The target is the putative pre-16S rRNA nuclease of a Candidatus Saccharibacteria bacterium.

Target sequence: MTQREYILGIDYGAQRVGVAVAHEVARLPRPLQTLKNDGSLMQQLEVLVNQESVARIVVGVPRNMDGSSSEQSSACEAFANELGGRVDVPVQTFDETLSSVEAEAALKRIGKPYSKPDIDAMAASLILERYITEGANA

Starting antibody Fv, with each chain numbered sequentially: VH: QVQLVQSGAEVKKPGASVKVSCKASGYNFTVYIIHWVRQAPGQRLEWMGWIIPHNGATKYSQKFQGRVTITRDTSASTAYMELSSLRSEDTAVYYCAGPGYGTYHIWTFVYWGQGTLVTVSS VL: DIQMTQSPSTLSASVGDRVTITCRASQSIRTFLAWYQQKPGKAPKLLIYDASKLQSGVPSRFSGSGSGTEFTLTISSLQPDDFATYYCQQAYRSSTTFGQGTKVEIK

Backbone model:
Amino acid sequence: MTQREYILGIDYGAQRVGVAVAHEVARLPRPLQTLKNDGSLMQQLEVLVNQESVARIVVGVPRNMDGSSSEQSSACEAFANELGGRVDVPVQTFDETLSSVEAEAALKRIGKPYSKPDIDAMAASLILERYITEGANA
Amino acid sequence: QVQLVQSGAEVKKPGASVKVSCKASGYNFTVYIIHWVRQAPGQRLEWMGWIIPHNGATKYSQKFQGRVTITRDTSASTAYMELSSLRSEDTAVYYCAGPGYGTYHIWTFVYWGQGTLVTVSS
Amino acid sequence: DIQMTQSPSTLSASVGDRVTITCRASQSIRTFLAWYQQKPGKAPKLLIYDASKLQSGVPSRFSGSGSGTEFTLTISSLQPDDFATYYCQQAYRSSTTFGQGTKVEIK
């Protein structure tokens, strides 16, 4: 196996899981795909980690504007913990307030046809963009 | 504030088993992986295994595979570590530990129990 | 398993000294390394994660550096509270291992 060089970004939802990638050095996030949130999700993510030479995973955690937790934020944290037990790369969370509105706006600026799953993958890409810009090191 | 409170010290004879408890408070118990780590007197820390509280899934260190069992009771917000077929080299302080809330890595132990001394002697 | 070797095993120092502790991994662990402080009778306390990131509540006199196989923990000006044993931990892939420890003692 060659050196792992990519960051995987995840927008976790009850129905669908948006996935994006960025190279650690080039740092240009792009949407990758959207997965169904079903019983095969963890196995599909394990495979994807190897296929995309992933070095770490970032799971977006939506917070209320005051920084408090929600049902969704707890679900994202639990997902991140379970994934961390399944894959052999670090999994960390990233607090974010991004919405599907922002992801859809980004797709509209591109000007190509898109579907609801495309919104999820774009949201994952925006999560990665913010993670890279704000830096886990800050 | 997150707390991990462990059961008290134990003295055991070789061949016996010990079960140490770790009660969590101050956070959602089902969300975070709980690890067990031990430290023999004057020795390095040694990872034993982990449990995912919401579904009970575990992973054990190869060294302890077959002797260690990690469980939880979600209604009591408590994890348990049982080590069987005890030997004198199992004399150690046993810790439960876990990752931090928010931005964390699962292998980064932010929260620790106070430790439980298990002494194995004839 | 990835073996973690610390040096020195014991270090004598005075308040105000700059202290450097080294940790070596038997294979590359990239930046997936943590440092812990442990005082007698107490659980370890996380100081540094991801090789160089300071844990919340840890004084800024602590810093970490390195990648690959060679890592250092530095205390820029040793304080009385810093006399303790320090452990590195590899946090890479599907398991974790700790170094043997470095005891920092009063000179």
């Amino acid at each position: 196996m060659t050196q792992r060089e990519y960051i995987l970004g995840i927008d976790y939802g009850a129905q669908r899981v948006g996935v994006a990638v960025a190279h650690e050095v080039a740092r240009l996030p792009r949407p990758l795909q959207t997965l169904k949130n079903d019983g095969s999700l963890m196995q599909q993510l394990e495979v994807l980690v190897n296929q995309e030479s992933v070095a770490r995973i970032v799971v977006g955690v939506p917070r209320n504007m005051d920084g408090s937790s929600s049902e969704q934020s707890s679900a994202c944290e639990a997902f991140a913990n379970e994934l961390g037990g399944r894959v052999d790369v670090p999994v960390q969370t990233f607090d974010e307030t991004l919405s599907s509105v922002e992801a859809e706006a980004a797709l509209k600026r591109i000007g190509k046809p898109y579907s609801k799953p495309d919104i999820d993958a774009m949201a994952a890409s925006l999560i990665l963009e913010r993670y890279i810009t704000e830096g886990a090191n800050a | 504030q997150v707390q991990l409170v462990q059961s008290g010290a134990e003295v055991k004879k070789p061949g016996a088993s010990v079960k140490v408890s770790c009660k969590a408070s101050g956070y959602n118990f089902t969300v975070y992986i709980i690890h067990w780590v031990r430290q023999a007197p004057g020795q390095r820390l040694e990872w034993m295994g982990w449990i995912i509280p919401h579904n009970g899934a575990t992973k054990y260190s190869q060294k302890f595979q077959g002797r260690v069992t990690i469980t939880r009771d979600t209604s009591a917000s408590t994890a348990y570590m049982e080590l069987s077929s005890l030997r004198s080299e199992d004399t150690a302080v046993y810790y439960c530990a876990g990752p931090g809330y928010g931005t964390y890595h699962i292998w980064t132990f932010v929260y620790w129990g106070q430790g439980t001394l298990v002494t194995v002697s004839s | 398993d990835i073996q973690m070797t610390q040096s020195p095993s014991t270090l004598s120092a005075s308040v105000g000294d700059r202290v450097t502790i080294t940790c070596r991994a038997s294979q590359s662990i990239r930046t997936f390394l943590a440092w812990y402080q442990q005082k007698p009778g107490k659980a370890p306390k996380l100081l540094i994660y991801d090789a160089s990131k300071l844990q919340s509540g840890v004084p800024s006199r602590f810093s970490g550096s390195g990648s690959g196989t060679e890592f250092t923990l530095t205390i820029s000006s040793l304080q009385p509270d810093d006399f303790a044993t320090y452990y590195c931990q590899q946090a890479y892939r599907s398991s974790t291992t700790f170094g043997q420890g470095t005891k920092v003692e009063i000179k």

Every structure and effect described here is a prediction, and none draws on a binding measurement.

The first mutant is light F32R, which replaces a CDR-L1 phenylalanine resting against P90 in a target loop. Relative to the starting design, which is the initial baseline, the change is predicted to be severely damaging. The mutant has no reliable pose, so its contacts cannot be described. An aromatic face suits the nonpolar ring of proline, and arginine probably gives up that fit while bringing a positive charge near target R56.

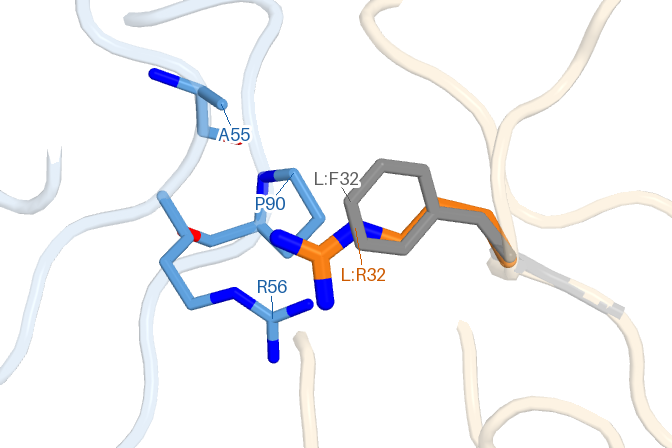
Light F32R is laid onto the earlier pose beside target A55, R56 and P90, with the old side chain in gray, the new one in orange and the target residues in blue. Here and below, any dashes link polar atoms that lie close in one sampled model; only those that persist from model to model count as bonds in the text.

Heavy V31A + light K53R alters both chains. The CDR-H1 valine lies against target E77 and hydrogen bonds through its backbone to target N81, while the CDR-L2 lysine sits near the like charge of target R56. Predicted binding is weaker. The antibody shifts, with heavy A31 now meeting target R63 and S69, and heavy W50, I52 and N55 losing their contacts with target G85 and E82. Light R53 leaves the repulsion unresolved. The smaller side chain may anchor CDR-H1 less well, although the two substitutions cannot be separated.

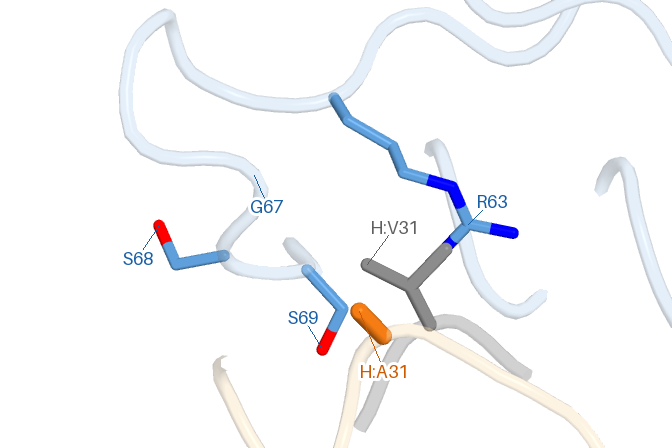
Heavy V31A is shown near target R63, G67, S68 and S69, with the old binder laid onto the new pose.

In heavy Y32R, the residue replaced is a CDR-H1 tyrosine that leans on N81 in a target helix. The calculation strongly favors this mutant, and it becomes the baseline. Arginine keeps the N81 contact and adds a salt bridge to target E77, one helical turn away. CDR-H3 also settles differently: heavy T103 meets target F94, heavy Y104 pairs its backbone with that of target T93, and heavy I106 reaches target A80, although heavy H105 leaves target P90. A long cationic side chain plausibly suits this site because it can lie along one residue and pair with the acid beyond.

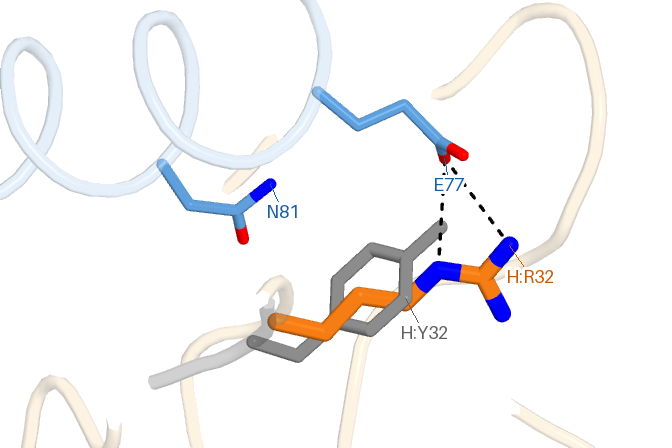
Heavy Y32R is shown with target E77 and N81.

The next mutant, heavy I106Y, concerns a CDR-H3 isoleucine that fits against target A80, N81 and V91 and shares a backbone hydrogen bond with V91. Predicted binding is much weaker, and the complex cannot be modelled with confidence. The isoleucine sits where the target helix meets a strand, a space that is probably too tight for a tyrosine ring.

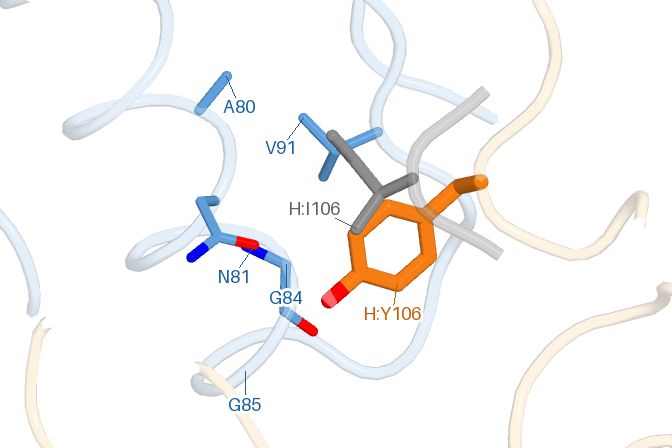
Heavy I106Y is shown among target A80, N81, G84, G85 and V91.

Heavy V31K changes a valine that, in the current baseline, nestles against target S74, E77 and A78 and bonds through its backbone to target N81. The substitution is heavily disfavored by the calculation. Lysine retains only the A78 contact and forms no salt bridge with E77. A nearby acid is thus no guarantee that a positive charge will help, and this patch of helix seems to prefer a compact, branched side chain.

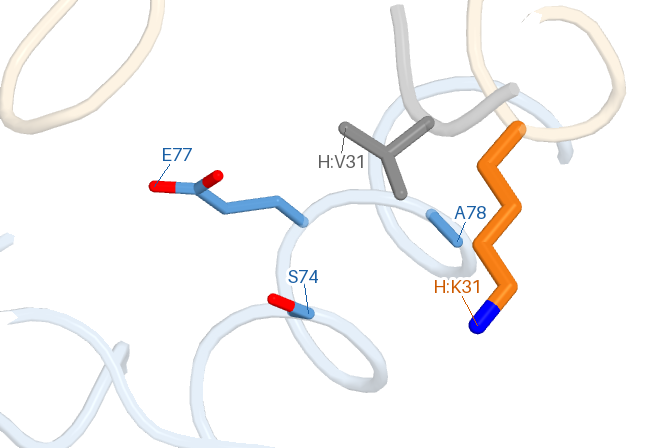
Heavy V31K is shown beside target S74, E77 and A78.

Heavy V31A + light K53R is then applied to the baseline carrying heavy R32, where the valine has those same helix contacts and the lysine touches target A136. Here the pair is predicted to be highly damaging. Alanine preserves the backbone bond to target N81 but none of the packing, and light R53 only grazes target G135 and A138. Heavy I106 also loses its hold on target A80 and N81, and light R93 comes near the like charge of target R4. Lost valine packing would agree with the lysine mutant at heavy 31, though the light substitution may contribute.

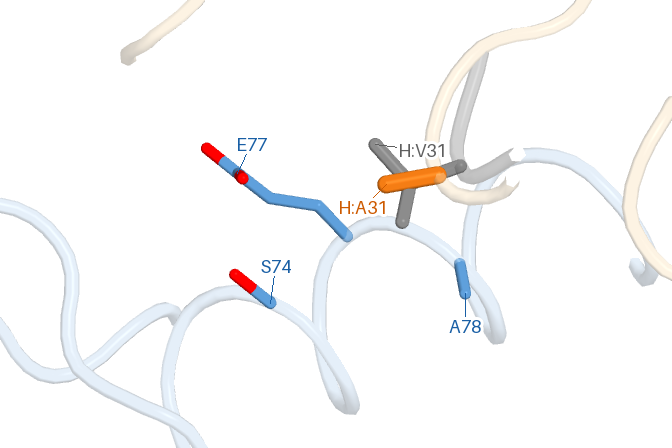
Heavy V31A is shown with target S74, E77 and A78.

Light R93W replaces a CDR-L3 arginine that lies against target D88 and hydrogen bonds to its backbone. The calculation disfavors it. Tryptophan finds no lasting partner, heavy W107 comes away from target P90, and heavy R32 approaches the positive charge of target R63. This acidic loop appears better served by a flexible, cationic hydrogen bond donor than by a bulky ring.

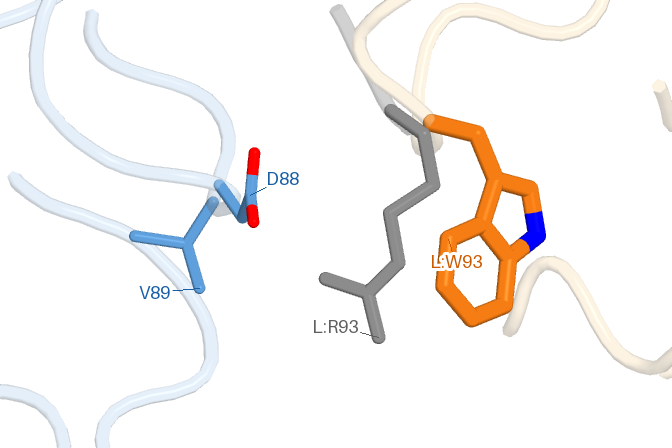
Light R93W is shown near target D88 and V89.

Heavy I33R + light R93Y combines another replacement of that D88 partner with a change to a CDR-H1 isoleucine whose backbone bonds to target N81. Binding is predicted to be far weaker, and no dependable pose emerges. Arginine may crowd the target helix, and tyrosine may share the shortcomings of tryptophan at light 93, but neither can be singled out.

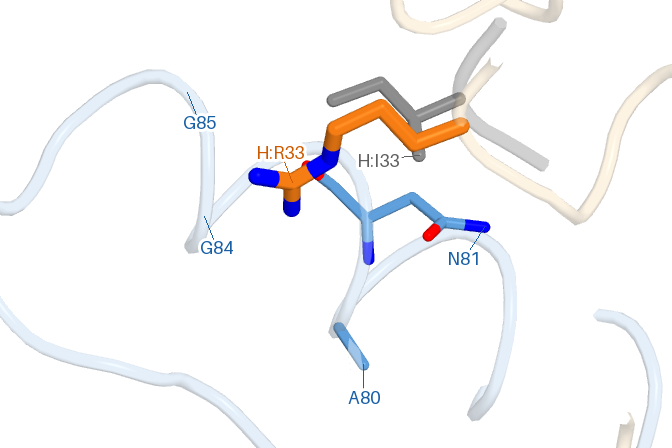
Heavy I33R is shown beside target A80, N81, G84 and G85.

In heavy I52F + heavy Y101E, the CDR-H2 isoleucine starts in contact with target E82, while the CDR-H3 tyrosine only brushes target R63, G67 and S69. The combination is predicted to be advantageous and is carried forward as the baseline. Phenylalanine spreads across target A78, N81 and E82, whereas glutamate makes only a glancing contact with target R63. Heavy R32 now also lies near R63. The ring's broader coverage of the helix is a plausible source of the gain, and the glutamate could ease the local crowding of positive charge, but neither substitution is tested alone.

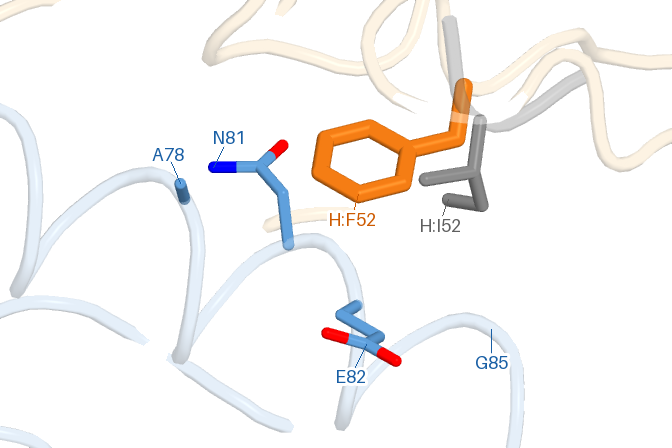
Heavy I52F is shown with target A78, N81, E82 and G85.

Heavy V31L + heavy Y104F changes the valine on target S74, E77 and A78 together with a CDR-H3 tyrosine that links helix and strand. That tyrosine hydrogen bonds to target E77 and N81, lies against E77 and T93, and pairs with the T93 backbone. These conservative substitutions are strongly disfavored by the calculation. Leucine keeps most of the valine's contacts but not E77, phenylalanine merely skims the surface, and the salt bridge from heavy R32 to E77 disappears. Removing the hydroxyl may unravel a shared polar network, although leucine could also be responsible.

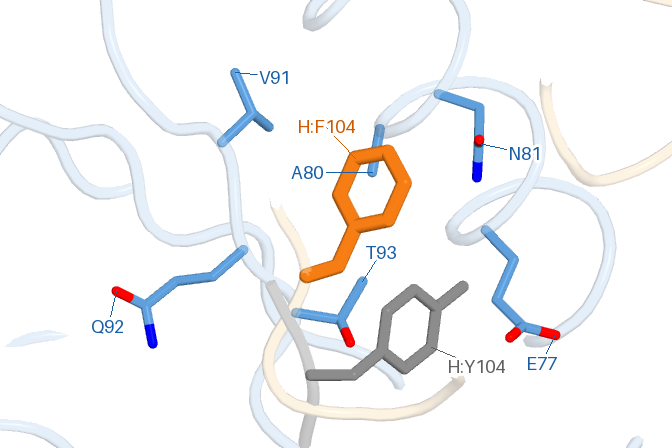
Heavy Y104F is shown among target E77, A80, N81, V91, Q92 and T93.

Heavy R32Y + light D50P replaces the arginine that pairs with target E77, touches N81 and lies near R63, along with a CDR-L2 aspartate that forms a salt bridge with target R56. The pair is predicted to be tolerated, with little net change, and the baseline stands. The restored tyrosine packs against E77 and hydrogen bonds to it. Proline makes no steady contact, and light T31 loses its bond to R56. Given the earlier effect of heavy Y32R, the contacts do not fully explain this result. In this background, tyrosine may compensate by engaging E77 without repelling R63.

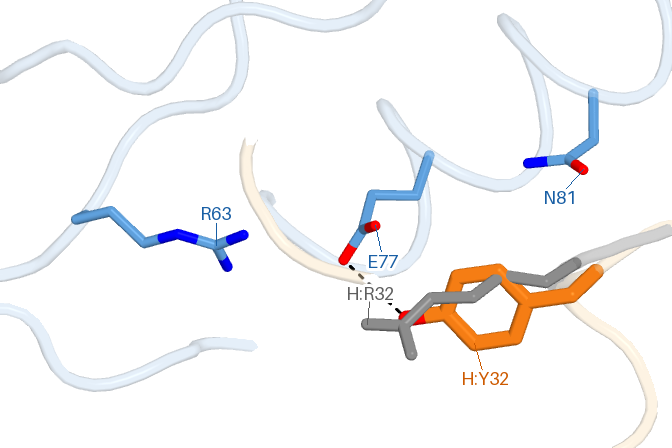
Heavy R32Y is shown with target R63, E77 and N81.

Heavy Y104I changes only the tyrosine that joins target E77 and N81 to T93. Predicted binding is weaker. Isoleucine scarcely reaches T93, and the loop rearranges: heavy T103 takes over the backbone pairing with T93 but releases target D95, and heavy I106 loses its backbone bond to target V91. A purely nonpolar side chain apparently cannot replace the tyrosine's hydrogen bonds to the helix.

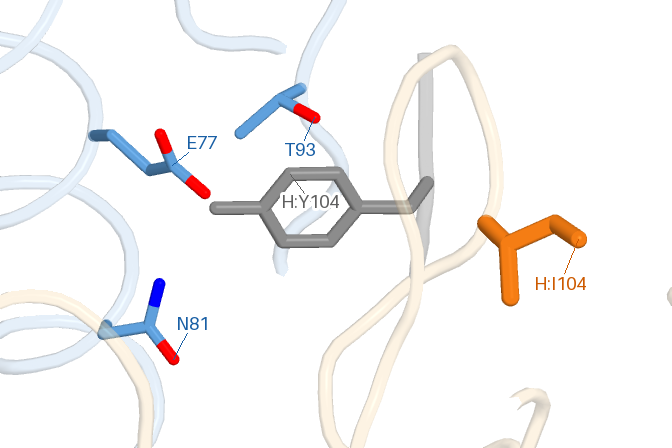
Heavy Y104I is shown beside target E77, N81 and T93.

Light S94R alters a CDR-L3 serine whose backbone hydrogen bonds to target D88. Predicted binding is essentially unchanged, and the substitution is not kept. Arginine packs against D88 and forms a salt bridge with it, but heavy W107 loses target V89 and P90, and light Y92 also leaves P90. The new ion pair seems to be offset by the lost nonpolar packing.

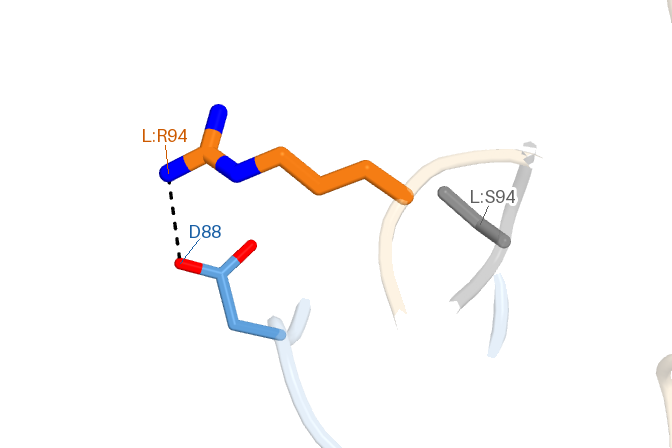
Light S94R is shown with target D88.

Heavy Y104F + light D50W removes both the hydroxyl that bonds to target E77 and N81 and the carboxylate paired with target R56. This mutant is predicted to be very damaging. Phenylalanine rests on target Q92, tryptophan meets target P90 and Q92, and heavy T103 loses target F94 and D95. The new packing seems a poor exchange for the polar bonds. Since light D50 was dispensable in another combination and every mutant lacking heavy Y104 fares worse, the tyrosine is the likelier cause, though the bulk of tryptophan may matter too.

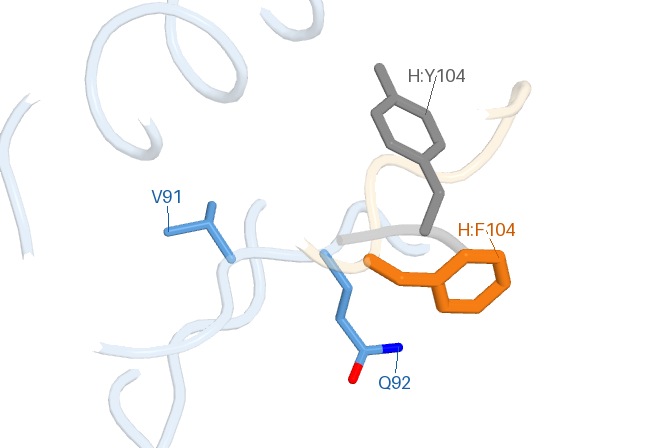
Heavy Y104F is shown near target V91 and Q92, with the old binder laid onto the new pose.

The best design overall carries heavy Y32R + heavy I52F + heavy Y101E. Its interface is modelled with confidence, and its predicted binding is much stronger than that of the starting antibody.

Final sequence: VH: QVQLVQSGAEVKKPGASVKVSCKASGYNFTVRIIHWVRQAPGQRLEWMGWIFPHNGATKYSQKFQGRVTITRDTSASTAYMELSSLRSEDTAVYYCAGPGEGTYHIWTFVYWGQGTLVTVSS VL: DIQMTQSPSTLSASVGDRVTITCRASQSIRTFLAWYQQKPGKAPKLLIYDASKLQSGVPSRFSGSGSGTEFTLTISSLQPDDFATYYCQQAYRSSTTFGQGTKVEIK

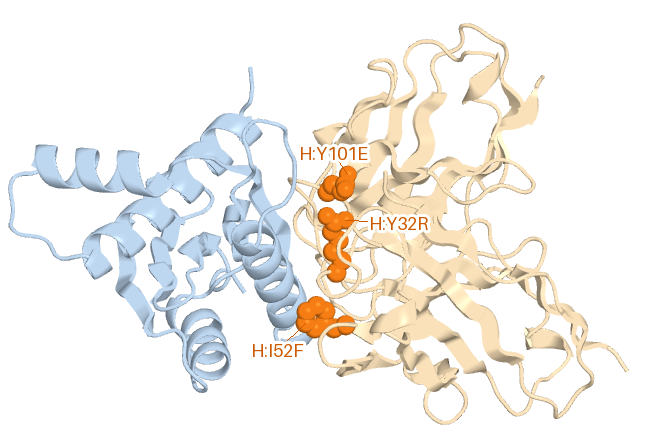
The final complex is shown with the target in pale blue, the binder in pale orange and the side chains that differ from the start as orange spheres.

The predictions favor a binder that grips the target helix around E77 and N81 while pairing CDR-H3 with the strand from V91 to D95. Heavy 104 is best kept as tyrosine, which links the two, with compact branched side chains at heavy 31 and 106. Heavy 32 benefits from a side chain that engages target E77, most clearly arginine, though tyrosine can serve in one combination. An aromatic ring at heavy 52 is favored together with glutamate at heavy 101. On the light chain, the calculation prefers phenylalanine at 32 against target P90 and arginine at 93 beside target D88, while positions 50 and 94 appear more flexible. The changes to avoid are long cationic side chains at the packing sites heavy 31 and light 32, large rings at heavy 106 and light 93, and loss of the hydroxyl at heavy 104. An added salt bridge brings no predicted gain when it costs the packing around it.